# Editing an antibody Fv against a Streptomyces acyl carrier protein

The target is an acyl carrier protein from Streptomyces: MAAVASEDEGVPLTEAEEELVQRAWDLIAAALERDPKDLALENRLVEDLGCDDVALANISSALEMELDVDGVYEDIEDWETVDDVLESVLYYAEADDSDADTPTTA

The starting Fv, numbered sequentially along each chain: VH: EVQLVESGGGLVQPGGSLRLSCAASGFTFSDYWMHWVRQAPGKGLEWVASIDPDDGSTSYADSVKGRFTISADTSKNTAYLQMNSLRAEDTAVYYCARDRDQNKYFIAAFAYWGQGTLVTVSS VL: DIQMTQSPSSLSASVGDRVTITCRASQSIFYFLAWYQQKPGKAPKLLIYSAAKLQSGVPSRFSGSRSGTDFTLTISSLQPEDFATYYCQQGQGTYSPITFGQGTKVEIK

Here is the predicted structure of the unmutated complex.
């Protein structure tokens, strides 16, 4: 079981984190040239959505650029599903925020 | 206030058909996904079908694919469930439900429910 | 195909007790989990959405939490009106199947 960014030990996602997740969903769909309604958490990036290495790199680049989140690229080889991508976005959004102070969203 | 009222339930023989209606009011109908959820006597909740009234996108449980059709008429603020080739195991109270939030594509949380309509398929 | 395993299937408790109900997803569902309360002859009532967010109008004694694929509904001090059946639910309401746990009946001791 991965204990990753924003893991909820009883703390709900903030409004900012929910907005970030919504924006990430839209960016994944756009990078894949798909309707956001056609994505599901369990869609496998390679097997179900047809991603190759270039597509995965494009997704990470879009997320980092548009969401102003660093480090998502580091997780690409661990991505199997859409869910994995969202978990990465939350993790690195919190990691970026922790440079200033200790966040409590964990 | 948000209201959902189901109708169209009744007794039907196996192989028969029924059409359920869910009349909606108190919100902008096309902004929210609508769902049908059923509950057999003494059993738990089972999702049946969903529709986005804005563009007509639909989704169905495997147990009803090919037999049930969900639809929506935005001019009447009404969702429908056309049930064909009914089986005894389709006997249940059928609820319509609306999502809590509009324009979300990653969580269904059913904040509003009708009172349900009973469908009995008797062999 | 995501299965929701809810436990226990029933429990007996007294007014004032702390009650905990768990749901385990067969794979990660992120935070996309809701909890419902249902009383006999009534439609379900949404209690918790997004794993831990309290629906408007729901008493603060209800709370939800997530640890990986394990989700918990807690009633901090059980009240007479809380005797009911509780369901967890996952799904996106799009092309993914929506699934409910099998329910947990909370009965008066």
């Amino acid at each position: 079981m991965a204990a990753v960014a924003s893991e909820d030990e009883g703390v709900p996602l903030t409004e900012a984190e929910e907005e970030l997740v919504q924006r990430a969903w839209d960016l994944i769909a756009a990078a894949l040239e798909r309707d956001p309604k056609d994505l599901a958490l369990e869609n496998r990036l390679v097997e179900d959505l047809g991603c190759d290495d270039v597509a995965l790199a494009n997704i990470s680049s879009a997320l980092e650029m548009e969401l102003d989140v660093d480090g998502v690229y580091e997780d690409i080889e661990d991505w199997e599903t859409v869910d994995d991508v969202l978990e990465s976005v939350l993790y690195y959004a919190e990691a970026d925020d922790s440079d200033a102070d200790t966040p409590t969203t964990a | 206030e948000v209201q959902l009222v189901e109708s169209g339930g009744g007794l039907v023989q196996p192989g028969g058909s029924l059409r359920l209606s869910c009349a909606a009011s108190g919100f902008t109908f096309s902004d929210y996904w609508m769902h049908w959820v059923r509950q057999a006597p003494g059993k738990g909740l089972e999702w049946v079908a969903s529709i986005d009234p804005d563009d007509g996108s639909t989704s169905y449980a495997d147990s009803v694919k090919g037999r049930f059709t969900i639809s929506a008429d935005t001019s009447k603020n009404t969702a429908y469930l056309q049930m064909n080739s009914l089986r005894a195991e389709d006997t249940a109270v059928y609820y319509c439900a609306r999502d809590r939030d509009q324009n979300k594509y990653f969580i269904a949380a059913f904040a509003y429910w009708g009172q349900g309509t009973l469908v009995t398929v008797s062999s | 195909d995501i299965q929701m395993t809810q436990s226990p299937s029933s429990l007996s408790a007294s007014v004032g007790d702390r009650v905990t109900i768990t749901c385990r997803a067969s794979q990660s569902i992120f935070y996309f989990l809701a909890w419902y309360q249902q009383k006999p002859g009534k439609a379900p009532k949404l209690l918790i959405y997004s794993a831990a967010k309290l629906q408007s109008g729901v008493p603060s004694r209800f709370s939800g939490s997530r640890s990986g694929t394990d989700f918990t509904l807690t009633i901090s001090s059980l009240q007479p009106e809380d005797f009911a059946t509780y369901y967890c639910q996952q799904g996106q309401g799009t092309y993914s199947p929506i699934t409910f746990g099998q329910g947990t009946k909370v009965e008066i001791k």

Every structure and binding effect described here is predicted by computation, and none has been measured.

Round 1. Heavy-chain Y105F, in CDR-H3, ranks about level with the starting design. The tyrosine rests against target Q22, W25 and P36, and phenylalanine keeps Q22 and W25 while letting go of P36. The ring therefore seems to do the useful work, with little help from the hydroxyl. The starting sequence remains the working design.

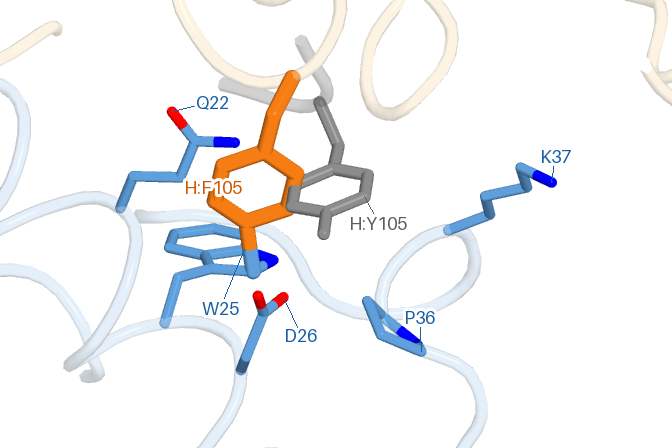
Heavy-chain Y105F beside target Q22, W25 and P36, with the old side chain gray, the new one orange and target residues blue. These views use one predicted model apiece and draw its polar contacts as dashes; the text goes by what most predictions agree on, which may be fewer bonds.

Round 2. With heavy-chain Y105T + F106Y and light-chain A51N, the design ranks worse. Heavy-chain Y105 and F106 together cover the target helix bearing V21, Q22 and W25, while light-chain A51 has no consistent contact. The variant cannot be placed reliably on the target. Removing one ring and making its neighbour more polar could weaken this patch, but the edits cannot be judged separately. None is kept.

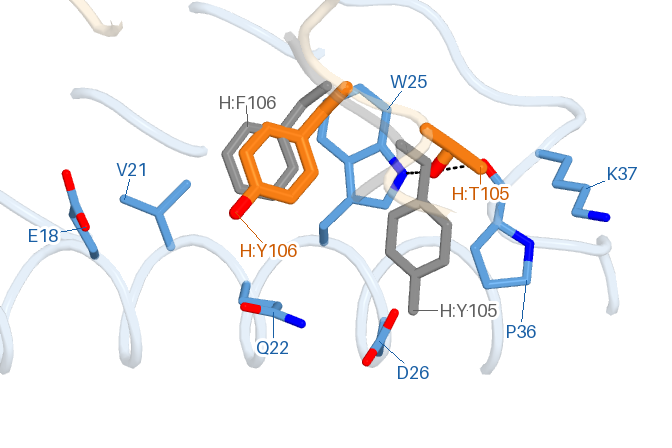
Heavy-chain Y105T + F106Y near target V21, Q22, W25 and P36.

Round 3. Heavy-chain S57N with light-chain F30H + P97A ranks far worse, and all are dropped. Light-chain F30, in CDR-L1, lies against target V21, L41, L86, E87 and L90, a mostly hydrophobic surface. Heavy-chain S57 only grazes target K37, and light-chain P97 has no regular partner. With no dependable pose to inspect, the more polar histidine is the natural suspect, though this round does not isolate it.

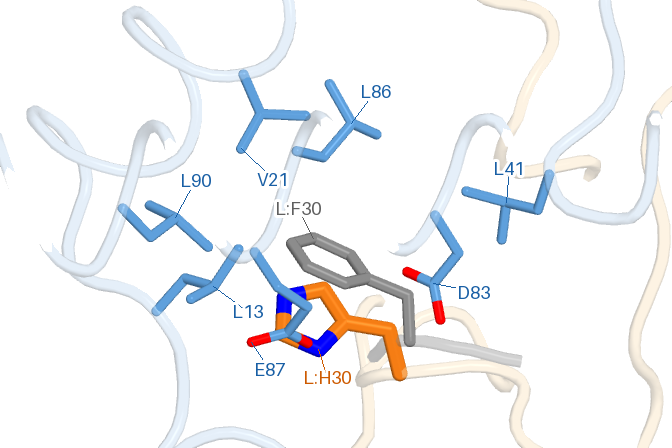
Light-chain F30H among target V21, L41, L86, E87 and L90.

Round 4. Heavy-chain F106L improves the modelled interface and joins the working design. Leucine meets the same target residues as phenylalanine, V21, Q22 and W25, so the contacts do not explain the gain. A smaller nonpolar side chain may simply fit more comfortably against this helix.

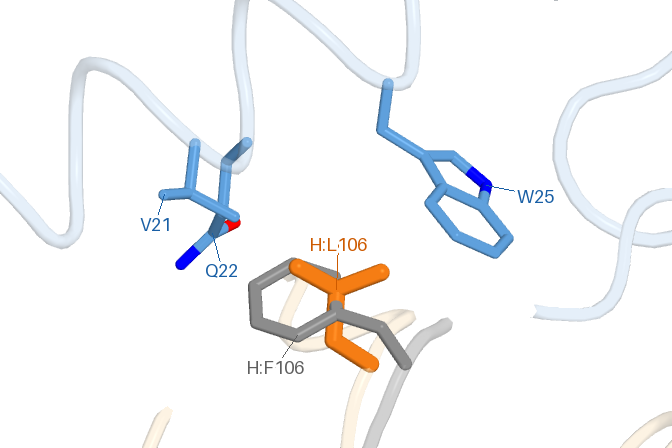
Heavy-chain F106L with target V21, Q22 and W25.

Round 5. Light-chain F30N makes the modelled interface deteriorate sharply. The phenylalanine had linked target V21, L41, L86 and L90, and with asparagine no trustworthy pose emerges. A small polar amide is probably a poor substitute because it covers less nonpolar surface and needs hydrogen-bond partners that these side chains cannot offer. This single edit shows that the position matters in its own right, and F30 stays.

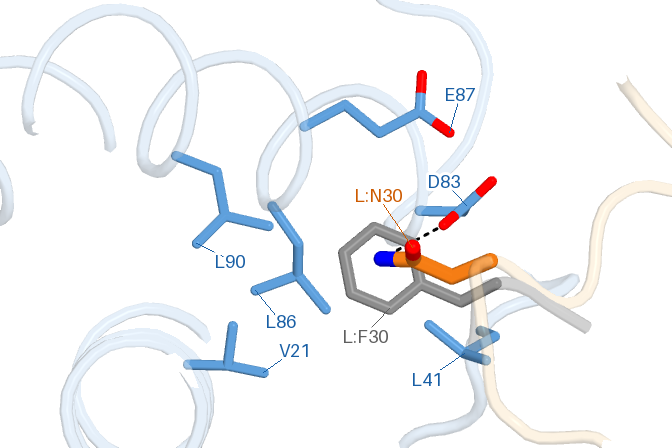
Light-chain F30N facing target V21, L41, L86 and L90.

Round 6. Next door, light-chain Y31T ranks far worse and is discarded. The tyrosine leans on L13 in a loop near the target's N-terminus, whereas the threonine variant has no reliable placement. Threonine may be too short to reach that leucine. A residue with a modest-looking contact can still be important.

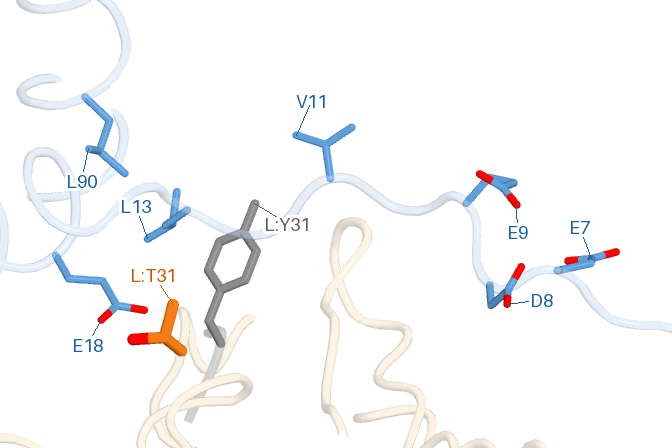
Light-chain Y31T near target V11, L13 and L90.

Round 7. Under light-chain Q27R + F30V + Y49N, the modelled interface deteriorates badly. Light-chain Q27 merely brushes target E42, and framework Y49 does the same at target E15 and E18. The new pose is too uncertain to read. Valine is nonpolar but much shorter than phenylalanine, and that loss of reach could account for the result, although the other edits may contribute. The working design is unchanged.

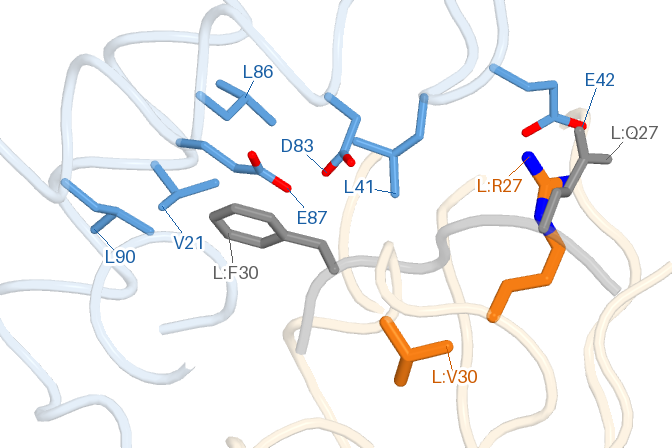
Light-chain Q27R + F30V with target V21, L41, E42, L86 and L90.

Round 8. Light-chain K53W, in CDR-L2, ranks far below the working design. The lysine donates a hydrogen bond to the backbone of target L13, forms a salt bridge with E15 and lies along E18. Tryptophan gives no credible pose. A flexible, positively charged side chain appears to suit this acidic corner much better than a bulky neutral ring, so K53 is retained.

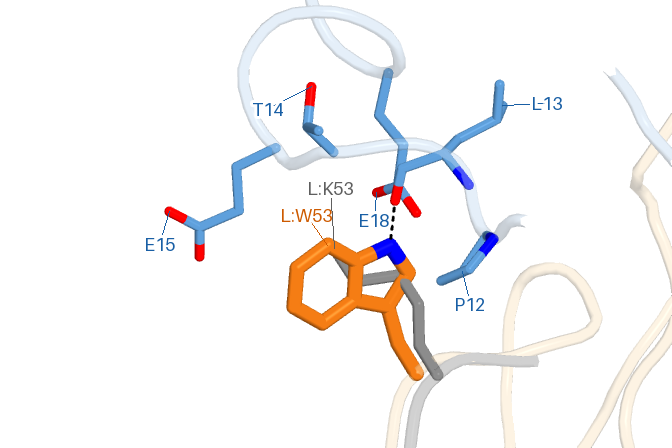
Light-chain K53W beside target L13, E15 and E18.

Round 9. Heavy-chain N103R with light-chain G91S ranks better, and both are carried forward. Neither new residue does much directly: the arginine gives up the asparagine's faint touch on target Q22, and the serine just reaches target L41. The visible gain is at light-chain Q92, which now pairs backbone to backbone with target L41, rests on E42 and hydrogen-bonds to its backbone. Replacing glycine may steady CDR-L3, but the credit belongs to the pair.

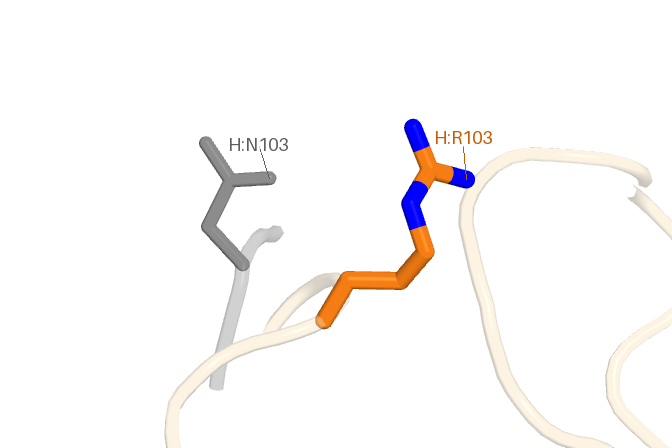
Heavy-chain N103R, with no target residue close enough to be drawn.

Round 10. Light-chain Y31F + K53M + Y95E ranks far worse and is set aside. In the working design, these positions contact target L13 and L90, the acidic E15 and E18, and K37, respectively. The variant yields no dependable pose, so there is no evidence that the new glutamate pairs with K37. Methionine removes the charge at position 53, as tryptophan did, which is a plausible but unseparated cause.

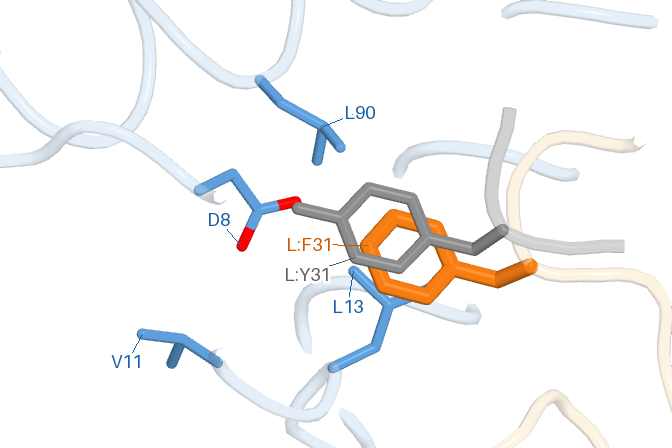
Light-chain Y31F near target V11, L13 and L90.

Round 11. The edit light-chain Q92T improves the modelled interface and enters the working design. Threonine preserves the backbone pairing and packing with target L41, and it hydrogen-bonds to E42 itself where glutamine had bonded to that residue's backbone. A short hydroxyl-bearing side chain may make this link with less flexibility to lose. The gain comes even though light-chain Y31 slips off target L90.

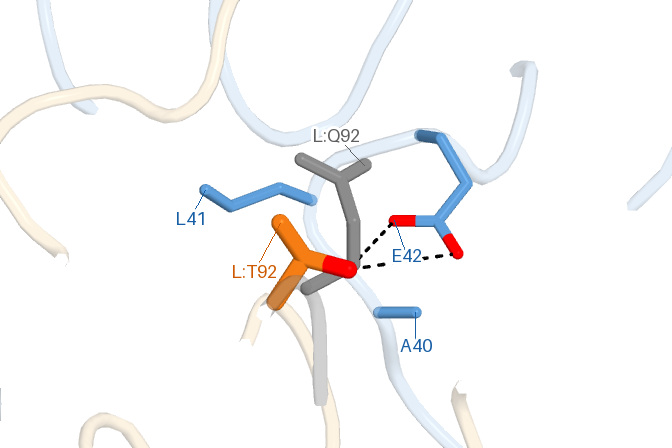
Light-chain Q92T against target A40, L41 and E42.

Round 12. For light-chain F30Y + S50R + K53W, the modelled interface deteriorates severely, and no edit is adopted. The set alters the ring on the target's hydrophobic patch, a serine hydrogen-bonded to target E18, and the lysine paired with target E15. No reliable pose remains. Since K53W alone already ranks far worse, little can be learned here about the tyrosine or the arginine.

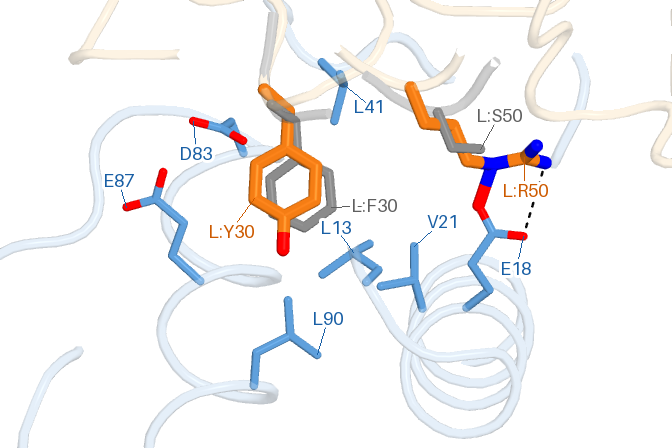
Light-chain F30Y + S50R with target L13, E18, V21, L41 and L90.

Round 13. Light-chain F30I + F32L ranks far worse and is not kept. Isoleucine holds target L41 but loses V21, L86, E87 and L90, while leucine at 32 still meets L41. Nearby, light-chain Y31 picks up target E18 and V21, and light-chain K53 switches its salt bridge from target E15 to E18. The shrunken footprint at position 30 is the likeliest cause, suggesting that hydrophobic character without reach is not enough.

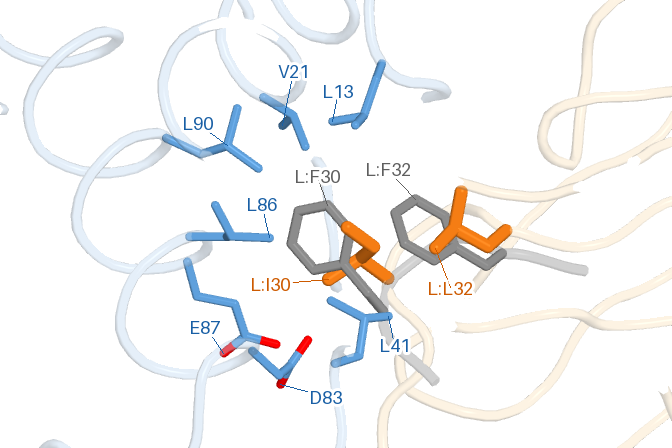
Light-chain F30I + F32L among target V21, L41, L86, E87 and L90.

Round 14. With heavy-chain L106P and light-chain F32A + T94S, the modelled interface improves, and all three join the working design. The proline withdraws from target V21, Q22 and W25, and both it and the alanine only skim L41. The serine keeps threonine's contact with target K37. Heavy-chain Y105 gains a hydrogen bond from its backbone to target Q22, and light-chain K53 gains a salt bridge with E18. Light-chain S50 and G68 lose hydrogen bonds to target E18 and E9, respectively. Smaller side chains may let CDR-H3 settle differently, though no single edit can be credited.

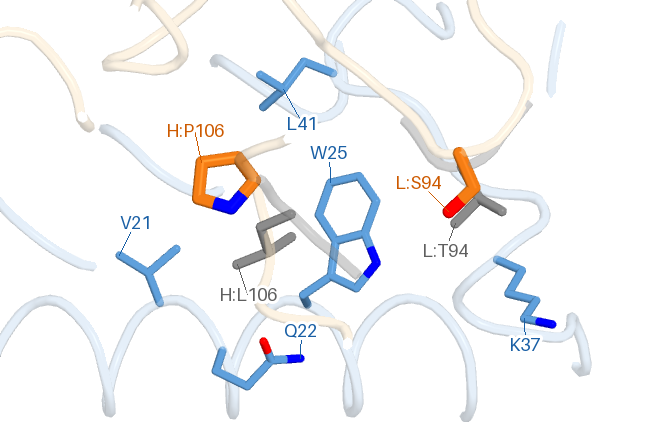
Heavy-chain L106P and light-chain T94S with target V21, Q22, W25, K37 and L41.

Round 15. Light-chain T92P ranks far worse, so threonine stays. Proline retains the backbone pairing with target L41 and packs against L41 and E42, but the hydrogen bond to E42 disappears. Both glutamine and threonine can donate a side-chain hydrogen bond to this target loop, and proline cannot. That loss, perhaps with strain from the rigid ring, may explain the drop.

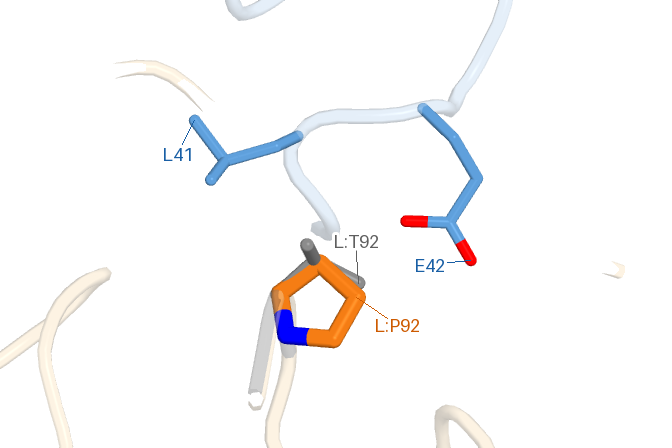
Light-chain T92P beside target L41 and E42.

Round 16. Heavy-chain K104P leaves the ranking essentially unchanged and is not adopted. The lysine's salt bridge with target E18 goes, and proline makes only glancing contact with target Q22. This charge pair seems dispensable, possibly because light-chain K53 also serves E18. Salt bridges that look alike in a model need not be equally valuable.

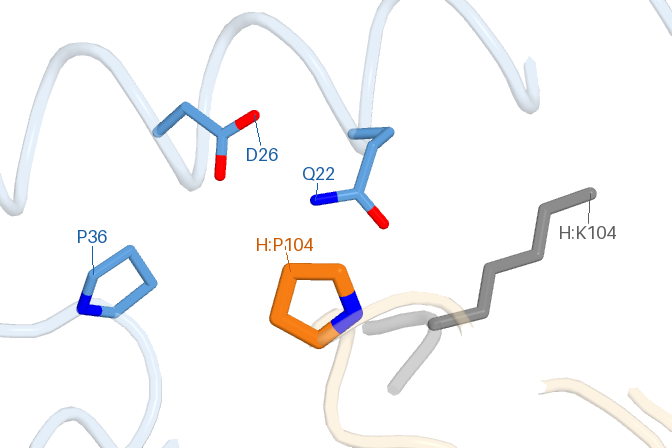
Heavy-chain K104P near target Q22, D26 and P36, with the old binder laid onto the new pose.

Round 17. Heavy-chain Y105W with light-chain F30L makes the modelled interface deteriorate steeply, and both are rejected. Tryptophan keeps target V21, W25 and the backbone-mediated hydrogen bond to Q22, trading packing on Q22 for L41. Leucine keeps target L41, L86, E87 and a backbone-mediated hydrogen bond to D83, but no longer packs on V21, D83 or L90. Reduced coverage at position 30 fits the earlier rounds, although the larger tryptophan may share the blame.

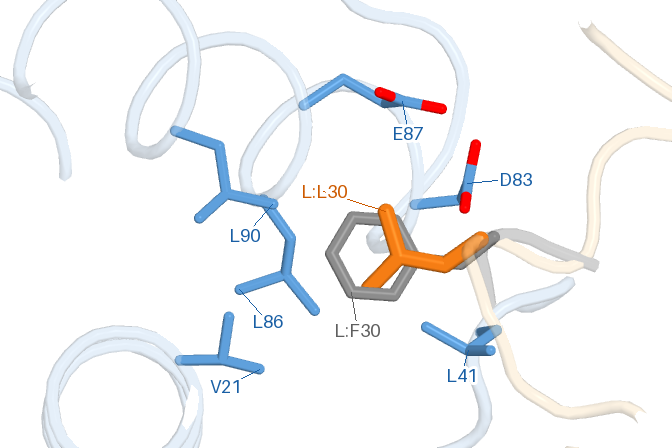
Light-chain F30L among target V21, L41, D83, L86, E87 and L90.

Round 18. Heavy-chain Q102E ranks about the same as the working design and is left out. Neither glutamine nor glutamate has a lasting contact with the target. An added negative charge might be expected to hurt against so acidic a protein, but away from the contact surface it appears to matter little.

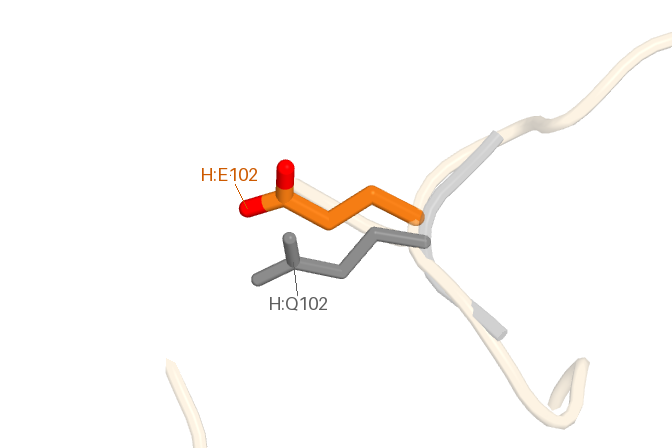
Heavy-chain Q102E, with no target residue near enough to be shown.

The best design overall is the one from round 14, which ranks far better than the start and has a confidently predicted interface. It carries heavy-chain N103R + F106P and light-chain F32A + G91S + Q92T + T94S.

Its sequence is: VH: EVQLVESGGGLVQPGGSLRLSCAASGFTFSDYWMHWVRQAPGKGLEWVASIDPDDGSTSYADSVKGRFTISADTSKNTAYLQMNSLRAEDTAVYYCARDRDQRKYPIAAFAYWGQGTLVTVSS VL: DIQMTQSPSSLSASVGDRVTITCRASQSIFYALAWYQQKPGKAPKLLIYSAAKLQSGVPSRFSGSRSGTDFTLTISSLQPEDFATYYCQQSTGSYSPITFGQGTKVEIK

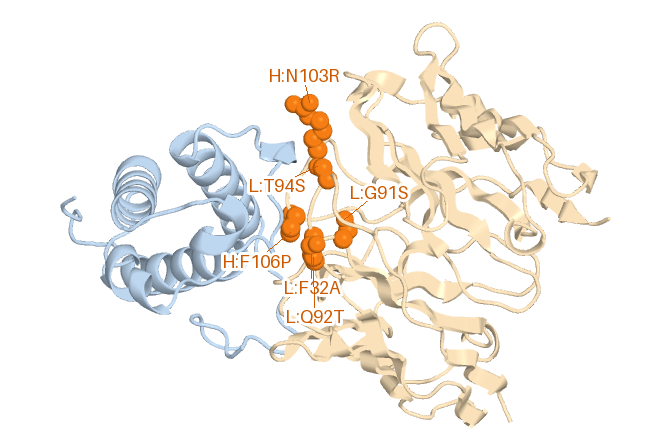
The final complex, with the target pale blue, the binder pale orange and side chains that differ from the start as orange spheres.

What the predictions favor against this target is aromatic coverage of a hydrophobic patch, with polar contacts around it. Light-chain F30 spans target V21, L41, L86 and L90, and every variant replacing it ranks far worse, though only asparagine is tested alone. Light-chain Y31 supplies a long side chain for target L13. Heavy-chain 105 holds a ring against target Q22 and W25, and phenylalanine serves about as well as tyrosine where tested. Bulky rings at heavy-chain 106 and light-chain 32 appear unnecessary.

Around that patch, the predictions favor lysine at light-chain 53, facing target E15, E18 and the L13 backbone, and a short hydrogen-bond donor such as threonine at light-chain 92, beside target L41 and E42. The final model also pairs heavy-chain D52 and D55 with target K37, and light-chain R66 with target E87, although no edit tests these salt bridges. Heavy-chain 102 and 104 look tolerant, and heavy-chain R103 sits near the like-charged target K37, so it should not be read as a favorable contact. The changes to avoid are a smaller or more polar residue at light-chain 30, a short one at 31, a bulky neutral one at 53 and proline at 92.